Q: How can a nanobody grip a site that mixes oily side chains, arginines and exposed backbone? The target is ferrous iron transport protein A from Actinomadura.

Target sequence: MTAQTVTEQTTDEPETDKGVATIPGAQLRLGDVIDYPHGPAAITEMAALGYLTDALGPGSVVIKHARRAPRAIAGAQDVQVLLPRPREVA

Starting nanobody: QVQLQESGGGLVQAGGSLRLSCAASGRNAVLLTMGWFRQAPGKEREFVAAVNWLLDRTYYADSVKGRFTISRDNAKNTVFLQMNSLKPEDTAVYYCAGSSEALEELRPSDFEYWGKGTQVTVSS

In silico complex, binder last:
Amino acid sequence: MTAQTVTEQTTDEPETDKGVATIPGAQLRLGDVIDYPHGPAAITEMAALGYLTDALGPGSVVIKHARRAPRAIAGAQDVQVLLPRPREVA
Amino acid sequence: QVQLQESGGGLVQAGGSLRLSCAASGRNAVLLTMGWFRQAPGKEREFVAAVNWLLDRTYYADSVKGRFTISRDNAKNTVFLQMNSLKPEDTAVYYCAGSSEALEELRPSDFEYWGKGTQVTVSS
């Protein structure tokens, strides 16, 4: 098995290209657009608060959307987000 | 799936006290706001009290201020309503309600989860 069998990284990533992906709350980023039943909303702020992480598990966050109250997402909670996702900011 | 279970309702004489409890179970959503509504026969459901865990604030309807106290045990995801100096007008079904949002406006439509209700009857 030499260079010719190499290439999952060179062909495609196994992603759903349907405009929506399901990810755990622990993988949310600023700018992700959550696909709520009432309509999509972009994450404009995020914070990890220690006392909420102790209660909700690792990777849990408080998020904000424009003109909406802050909301907690457990790290293990499945979240539907629109594709493409924002790039990580360096 | 979050489920809310009320307990502590019953029959009590006017001037007496009751303590309601509401336990939230399930792990898929966090309830930053928990509270109580009530509905008497023939009346609309009305707000009683709520606690906002993120803002560390409590809220009360004017009709219950000074008599009712809401508290929350965050480690157990449980909210309590201590009802003192009960009046016949307090007779209603009391509903526990919860939201994953840190609500400051406390309309029934802002709450995502509801208990089945517990009857409180205050006799004179």

A: It must cover the oily surface while giving polar groups partners. None of these binders has been made or tested; structures and outcomes alike are computed. Numbering is sequential along each chain, and replacements always belong to the binder.

Q: Does Leu54→Arg/Ser100→Phe outperform the starting design?

A: No, it is predicted to underperform badly, with no reliable placement. In CDR2, Leu54 rests against target Pro70; in CDR3, Ser100 hydrogen-bonds to target Arg71 and pairs backbones with Ala72. Adding charge to an oily contact and removing a hydroxyl could each hurt.

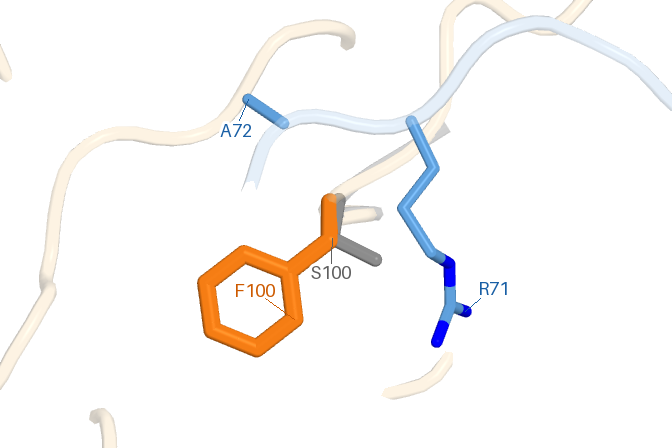
Ser100→Phe overlaid on the earlier pose near Arg71 and Ala72, with old side chain gray, new orange and target residues blue. Only one of the repeated predictions is pictured each time, with dashes for its possible hydrogen bonds; the text counts only contacts that most of the models share.

Q: Would you expect Leu32→Met/Leu54→Gly to loosen the hold?

A: Yes, the predicted hold loosens, and its geometry becomes uncertain. Leu32 in CDR1 contacts target Leu52, Arg71 and Ala72. Methionine is more flexible, and glycine leaves no side chain to cover target Pro70.

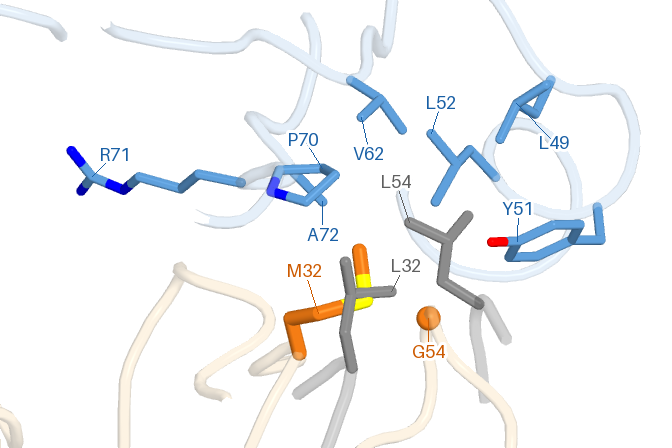
Leu32→Met/Leu54→Gly near target Leu52, Pro70 and Ala72.

Q: Predict the consequence of Arg27→Met/Glu101→Asp.

A: Probably little change in engagement, so neither is kept. CDR1 position 27 makes no lasting contact either way. In CDR3, the shorter acid switches its salt bridge from target Arg68 to Arg71 and touches Ala69. Binder Leu54 gains target Val62 while Ser100 loses its backbone bond, changes that may cancel.

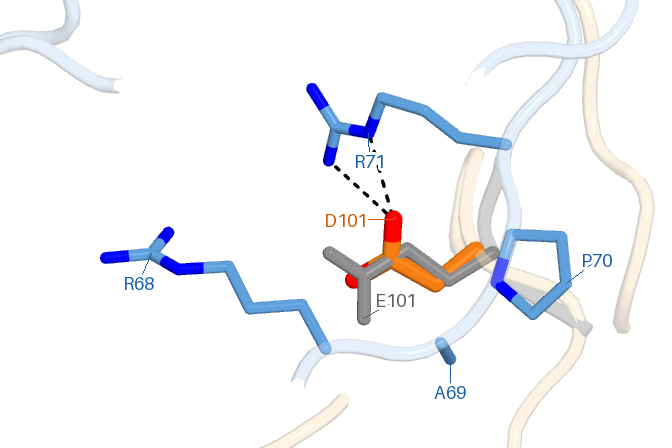
Glu101→Asp near target Arg68, Ala69 and Arg71.

Q: Does Trp53→Lys/Ala102→Ile beat the running best?

A: No, it is predicted to fall far short, without a dependable pose. Trp53 in CDR2 covers target Tyr51, Leu52 and Ala55, a helical patch ill-suited to lysine's charge. Isoleucine may also crowd the backbone bond between CDR3's Ala102 and target Pro70.

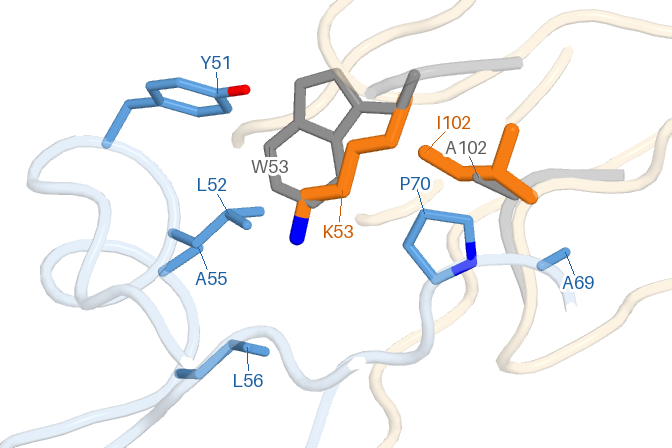
Trp53→Lys/Ala102→Ile overlaid on the earlier pose near target Tyr51, Ala55 and Pro70.

Q: Would Val30→Phe/Ser100→Arg loosen the hold?

A: Yes, it is expected to loosen, with no clear pose. Val30 in CDR1 nestles against target Leu56 and Ala72, where a ring may not fit. Arginine would put positive charge beside target Arg71.

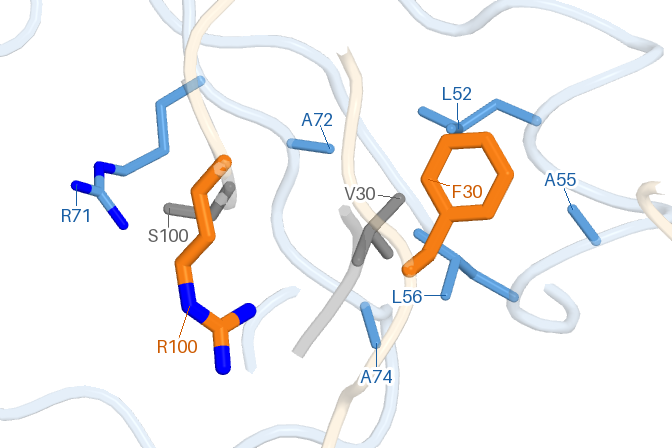
Val30→Phe/Ser100→Arg near target Leu56, Arg71 and Ala72.

Q: What should Ala29→His/Ala102→Leu do?

A: Probably weaken engagement; the placement is unresolved. Ala29 in CDR1 has no stable contact to lose, so suspicion falls on bulk beside the backbone bond to target Pro70, though histidine could contribute.

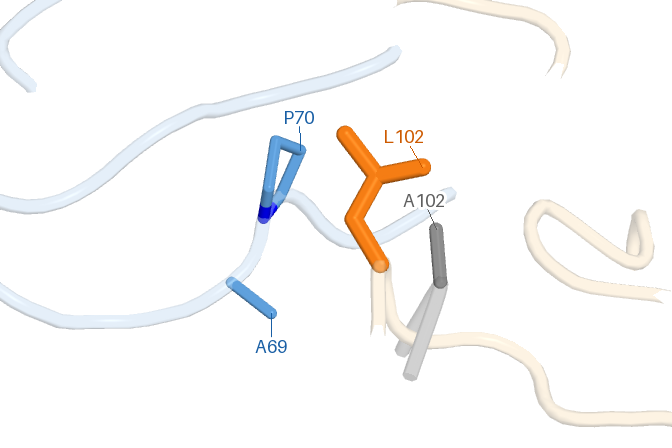
Ala102→Leu near target Ala69 and Pro70.

Q: Is Leu54→Ile/Ser100→Asn an improvement?

A: No, it is predicted to underperform, and its contacts are uncertain. Isoleucine branches closer to the backbone, and asparagine repositions the polar group, possibly disturbing the fit against target Pro70 and Arg71.

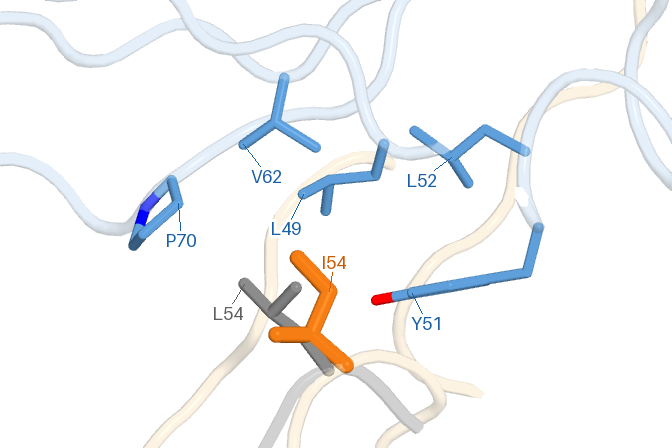
Leu54→Ile near target Val62 and Pro70.

Q: Would you expect Ser100→Gln/Glu101→Trp to loosen the hold?

A: No, the predicted hold tightens, making this the running best. Gln100 keeps the hydrogen bond to target Arg71 and lies against it, though the backbone bond lapses. Trp101 gives up the salt bridge but spreads across target Tyr36, His65, Arg68, Ala69 and Arg71. Aromatic rings stack well with arginines, which may repay the loss. Binder Leu54 gains target Val62, while Leu32 leaves Leu52.

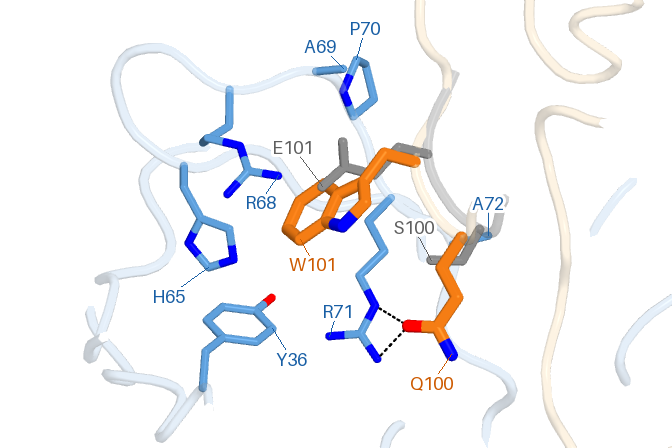
Ser100→Gln/Glu101→Trp near target Tyr36, His65, Arg68 and Arg71.

Q: Predict the consequence of Leu32→Arg/Leu54→Val.

A: Probably much weaker engagement, with no trustworthy pose. Arginine brings like charge toward target Arg71, which Leu32 touches, and valine may be too short to span target Val62 and Pro70.

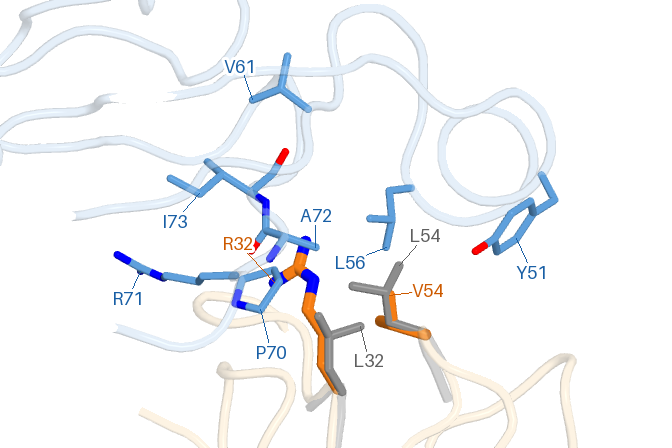
Leu32→Arg/Leu54→Val overlaid on the earlier pose near target Pro70 and Arg71.

Q: Does Val30→Gln/Leu32→His outperform the running best?

A: No, it is predicted to do far worse and finds no settled position. Both replacements put polar groups where hydrocarbon meets target Leu56 and Ala72, and shedding their water is probably costly.

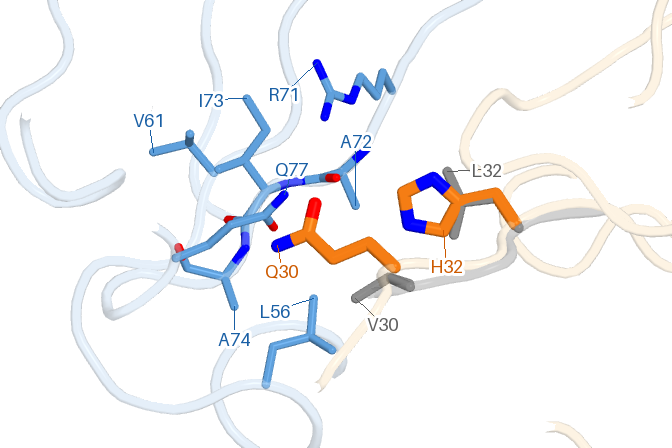
Val30→Gln/Leu32→His overlaid on the earlier pose near target Leu56 and Ala72.

Q: Would Leu32→Glu/Leu54→Trp loosen the hold?

A: Yes, the modelled hold loosens greatly, leaving no credible pose. Glutamate could in principle pair with target Arg71, but it sacrifices oily contact with Ala72. Tryptophan may overfill the space by target Val62.

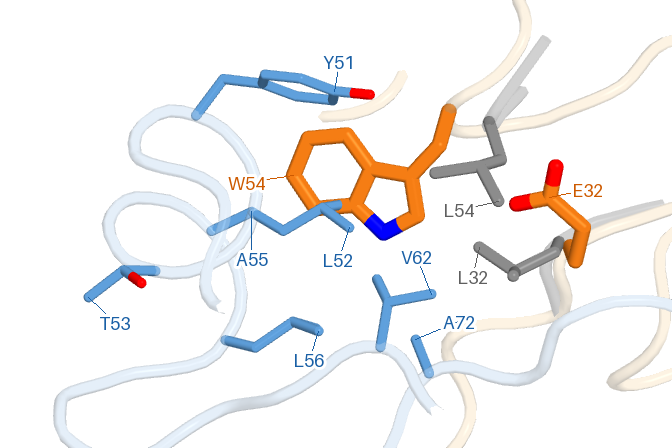
Leu32→Glu/Leu54→Trp overlaid on the earlier pose near target Val62 and Ala72.

Q: What follows from Val30→Met/Gln100→Trp?

A: Probably much weaker engagement, with uncertain geometry. Tryptophan cannot accept a hydrogen bond from target Arg71 as glutamine can, and methionine may be too long beside target Leu56.

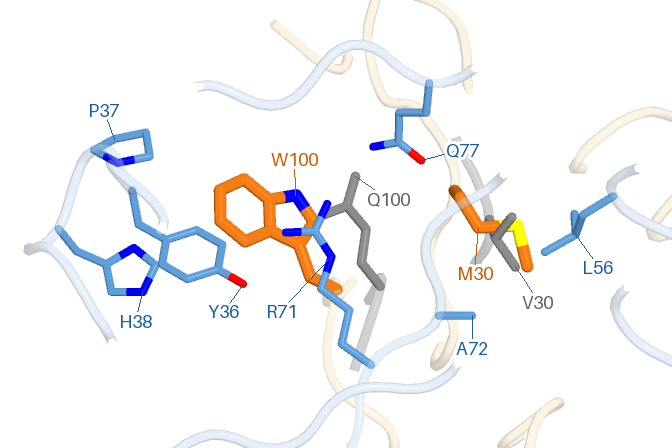
Val30→Met/Gln100→Trp near target Leu56 and Arg71.

Q: Does Leu54→Tyr/Ala102→Glu improve on the running best?

A: No, the prediction is far worse and gives no firm placement. Both original residues touch target Pro70, so larger, more polar side chains may crowd it.

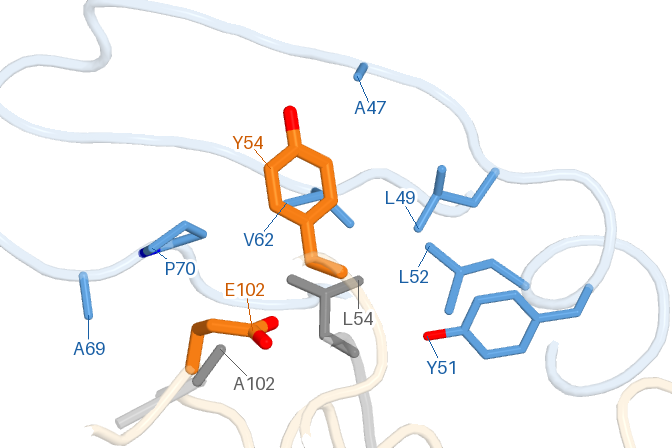
Leu54→Tyr/Ala102→Glu near target Val62, Ala69 and Pro70.

Q: Would you expect Leu54→Ile/Ala102→Met to loosen the hold?

A: Yes, it is predicted to loosen sharply, without a reliable pose. Both remain nonpolar, suggesting that shape matters around target Pro70 too.

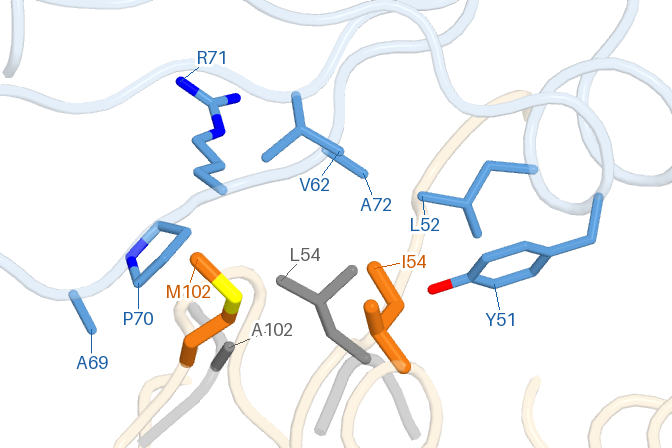
Leu54→Ile/Ala102→Met overlaid on the earlier pose near target Val62 and Pro70.

Q: Predict the consequence of Leu32→Ile/Leu54→Pro.

A: Probably much weaker engagement, with placement in doubt. Isoleucine preserves the chemistry facing target Ala72, whereas proline constrains CDR2 and shortens its reach toward Val62 and Pro70, making it the likelier cause.

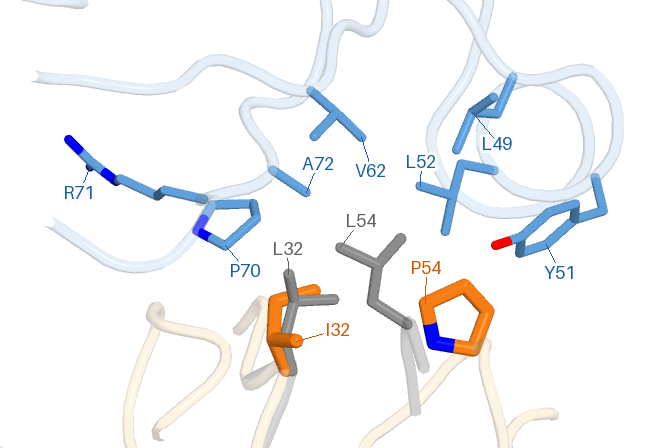
Leu32→Ile/Leu54→Pro overlaid on the earlier pose near target Val62, Pro70 and Ala72.

Q: Does Ala29→Val/Leu106→Phe outperform the running best?

A: Yes, it is predicted to, and both carry forward. Val29 now grazes target Ala74 and Gln77, while CDR3 position 106 has no persistent contact before or after. Gln100 gains hydrogen bonds to target Gln77 and the Ala72 backbone, although Leu54 loses Val62. The benefit may be indirect, through loop positioning.

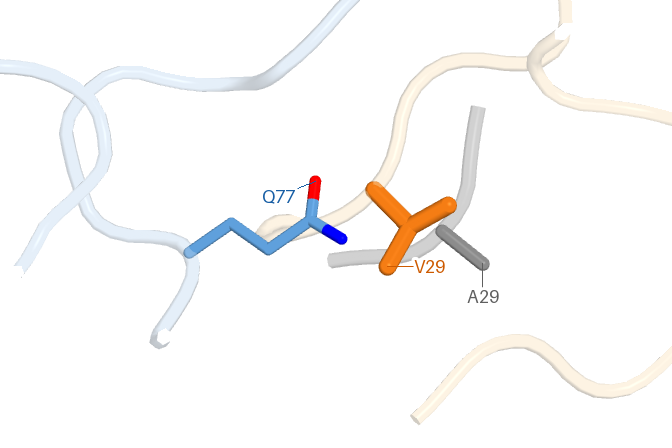
Ala29→Val near target Gln77.

Q: Would Leu54→Ile/Gln100→Asp loosen the hold?

A: Yes, the predicted hold is far looser. Asp100 forms a salt bridge with target Arg71 and keeps the backbone pairing, but loses glutamine's side-chain bonds to Gln77 and Ala72. Ile54 leaves target Pro70 and only brushes Leu49, Leu52 and Val62. The charge pair apparently cannot compensate.

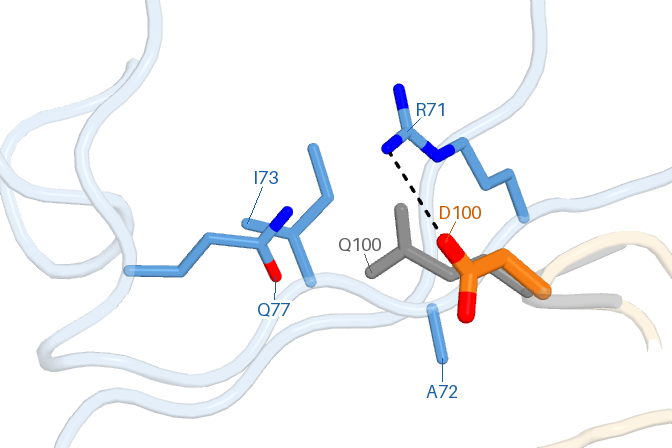
Gln100→Asp near target Arg71, Ala72 and Gln77.

Q: What should Leu32→Ile/Ser99→Thr do for engagement?

A: Probably strengthen it greatly, giving a new running best. Ile32 keeps target Ala72 but leaves Arg71, and CDR3 position 99 still lacks a stable contact. Binder Glu112 regains its salt bridge with target Arg71, and Leu54 regains Val62. These branched residues may steady the loops, but the contacts do not fully explain so large a gain. Isoleucine's presence here also points to proline as the problem in their earlier pairing.

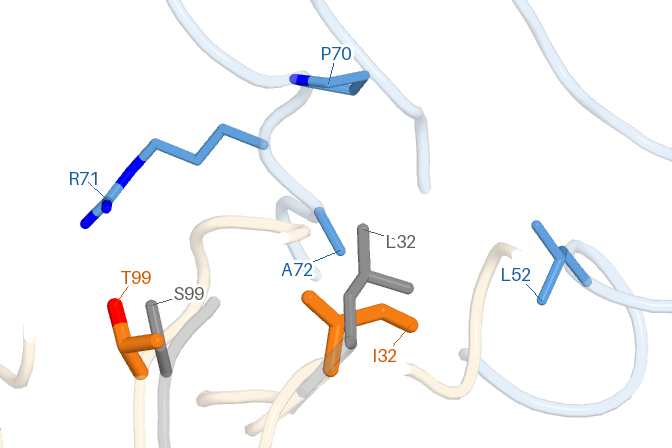
Leu32→Ile/Ser99→Thr near target Arg71 and Ala72.

Q: Which design is best overall?

A: The one carrying Ala29→Val/Leu32→Ile/Ser99→Thr/Ser100→Gln/Glu101→Trp/Leu106→Phe. It is predicted to bind far better than the start, with a confidently modelled interface.

Final sequence: QVQLQESGGGLVQAGGSLRLSCAASGRNVVLITMGWFRQAPGKEREFVAAVNWLLDRTYYADSVKGRFTISRDNAKNTVFLQMNSLKPEDTAVYYCAGTQWALEEFRPSDFEYWGKGTQVTVSS

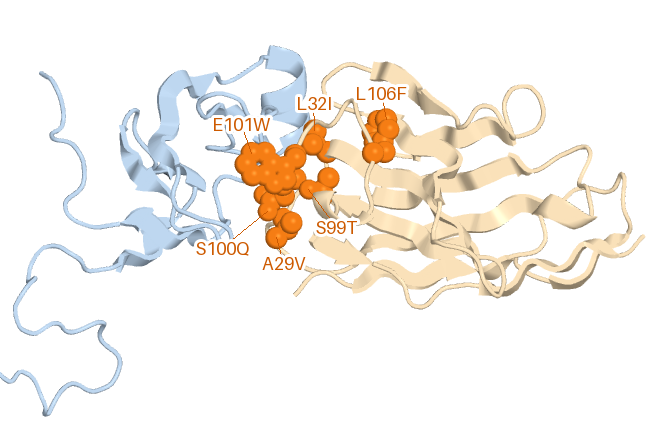
The final complex, target pale blue and binder pale orange, with changed side chains as orange spheres.

Q: What does this target want from a binder?

A: The predictions favor a CDR3 that pairs backbones with target Pro70 and Ala72 and surrounds Arg71. That means a long, neutral amide at binder position 100, a broad aromatic at 101, a small alanine at 102 and an acid at 112. They also favor fitted nonpolar contacts: binder Val30 on target Leu56 and Ala74, Ile32 on Ala72, Trp53 on Ala55, and Leu54 on Val62 and Pro70.

They disfavor charged or polar residues at 30, 32 and 53, extra bulk at 30 or 102, rings or charges at 100, and every replacement tried for Leu54. Because all replacements came in pairs, these individual preferences remain inferences.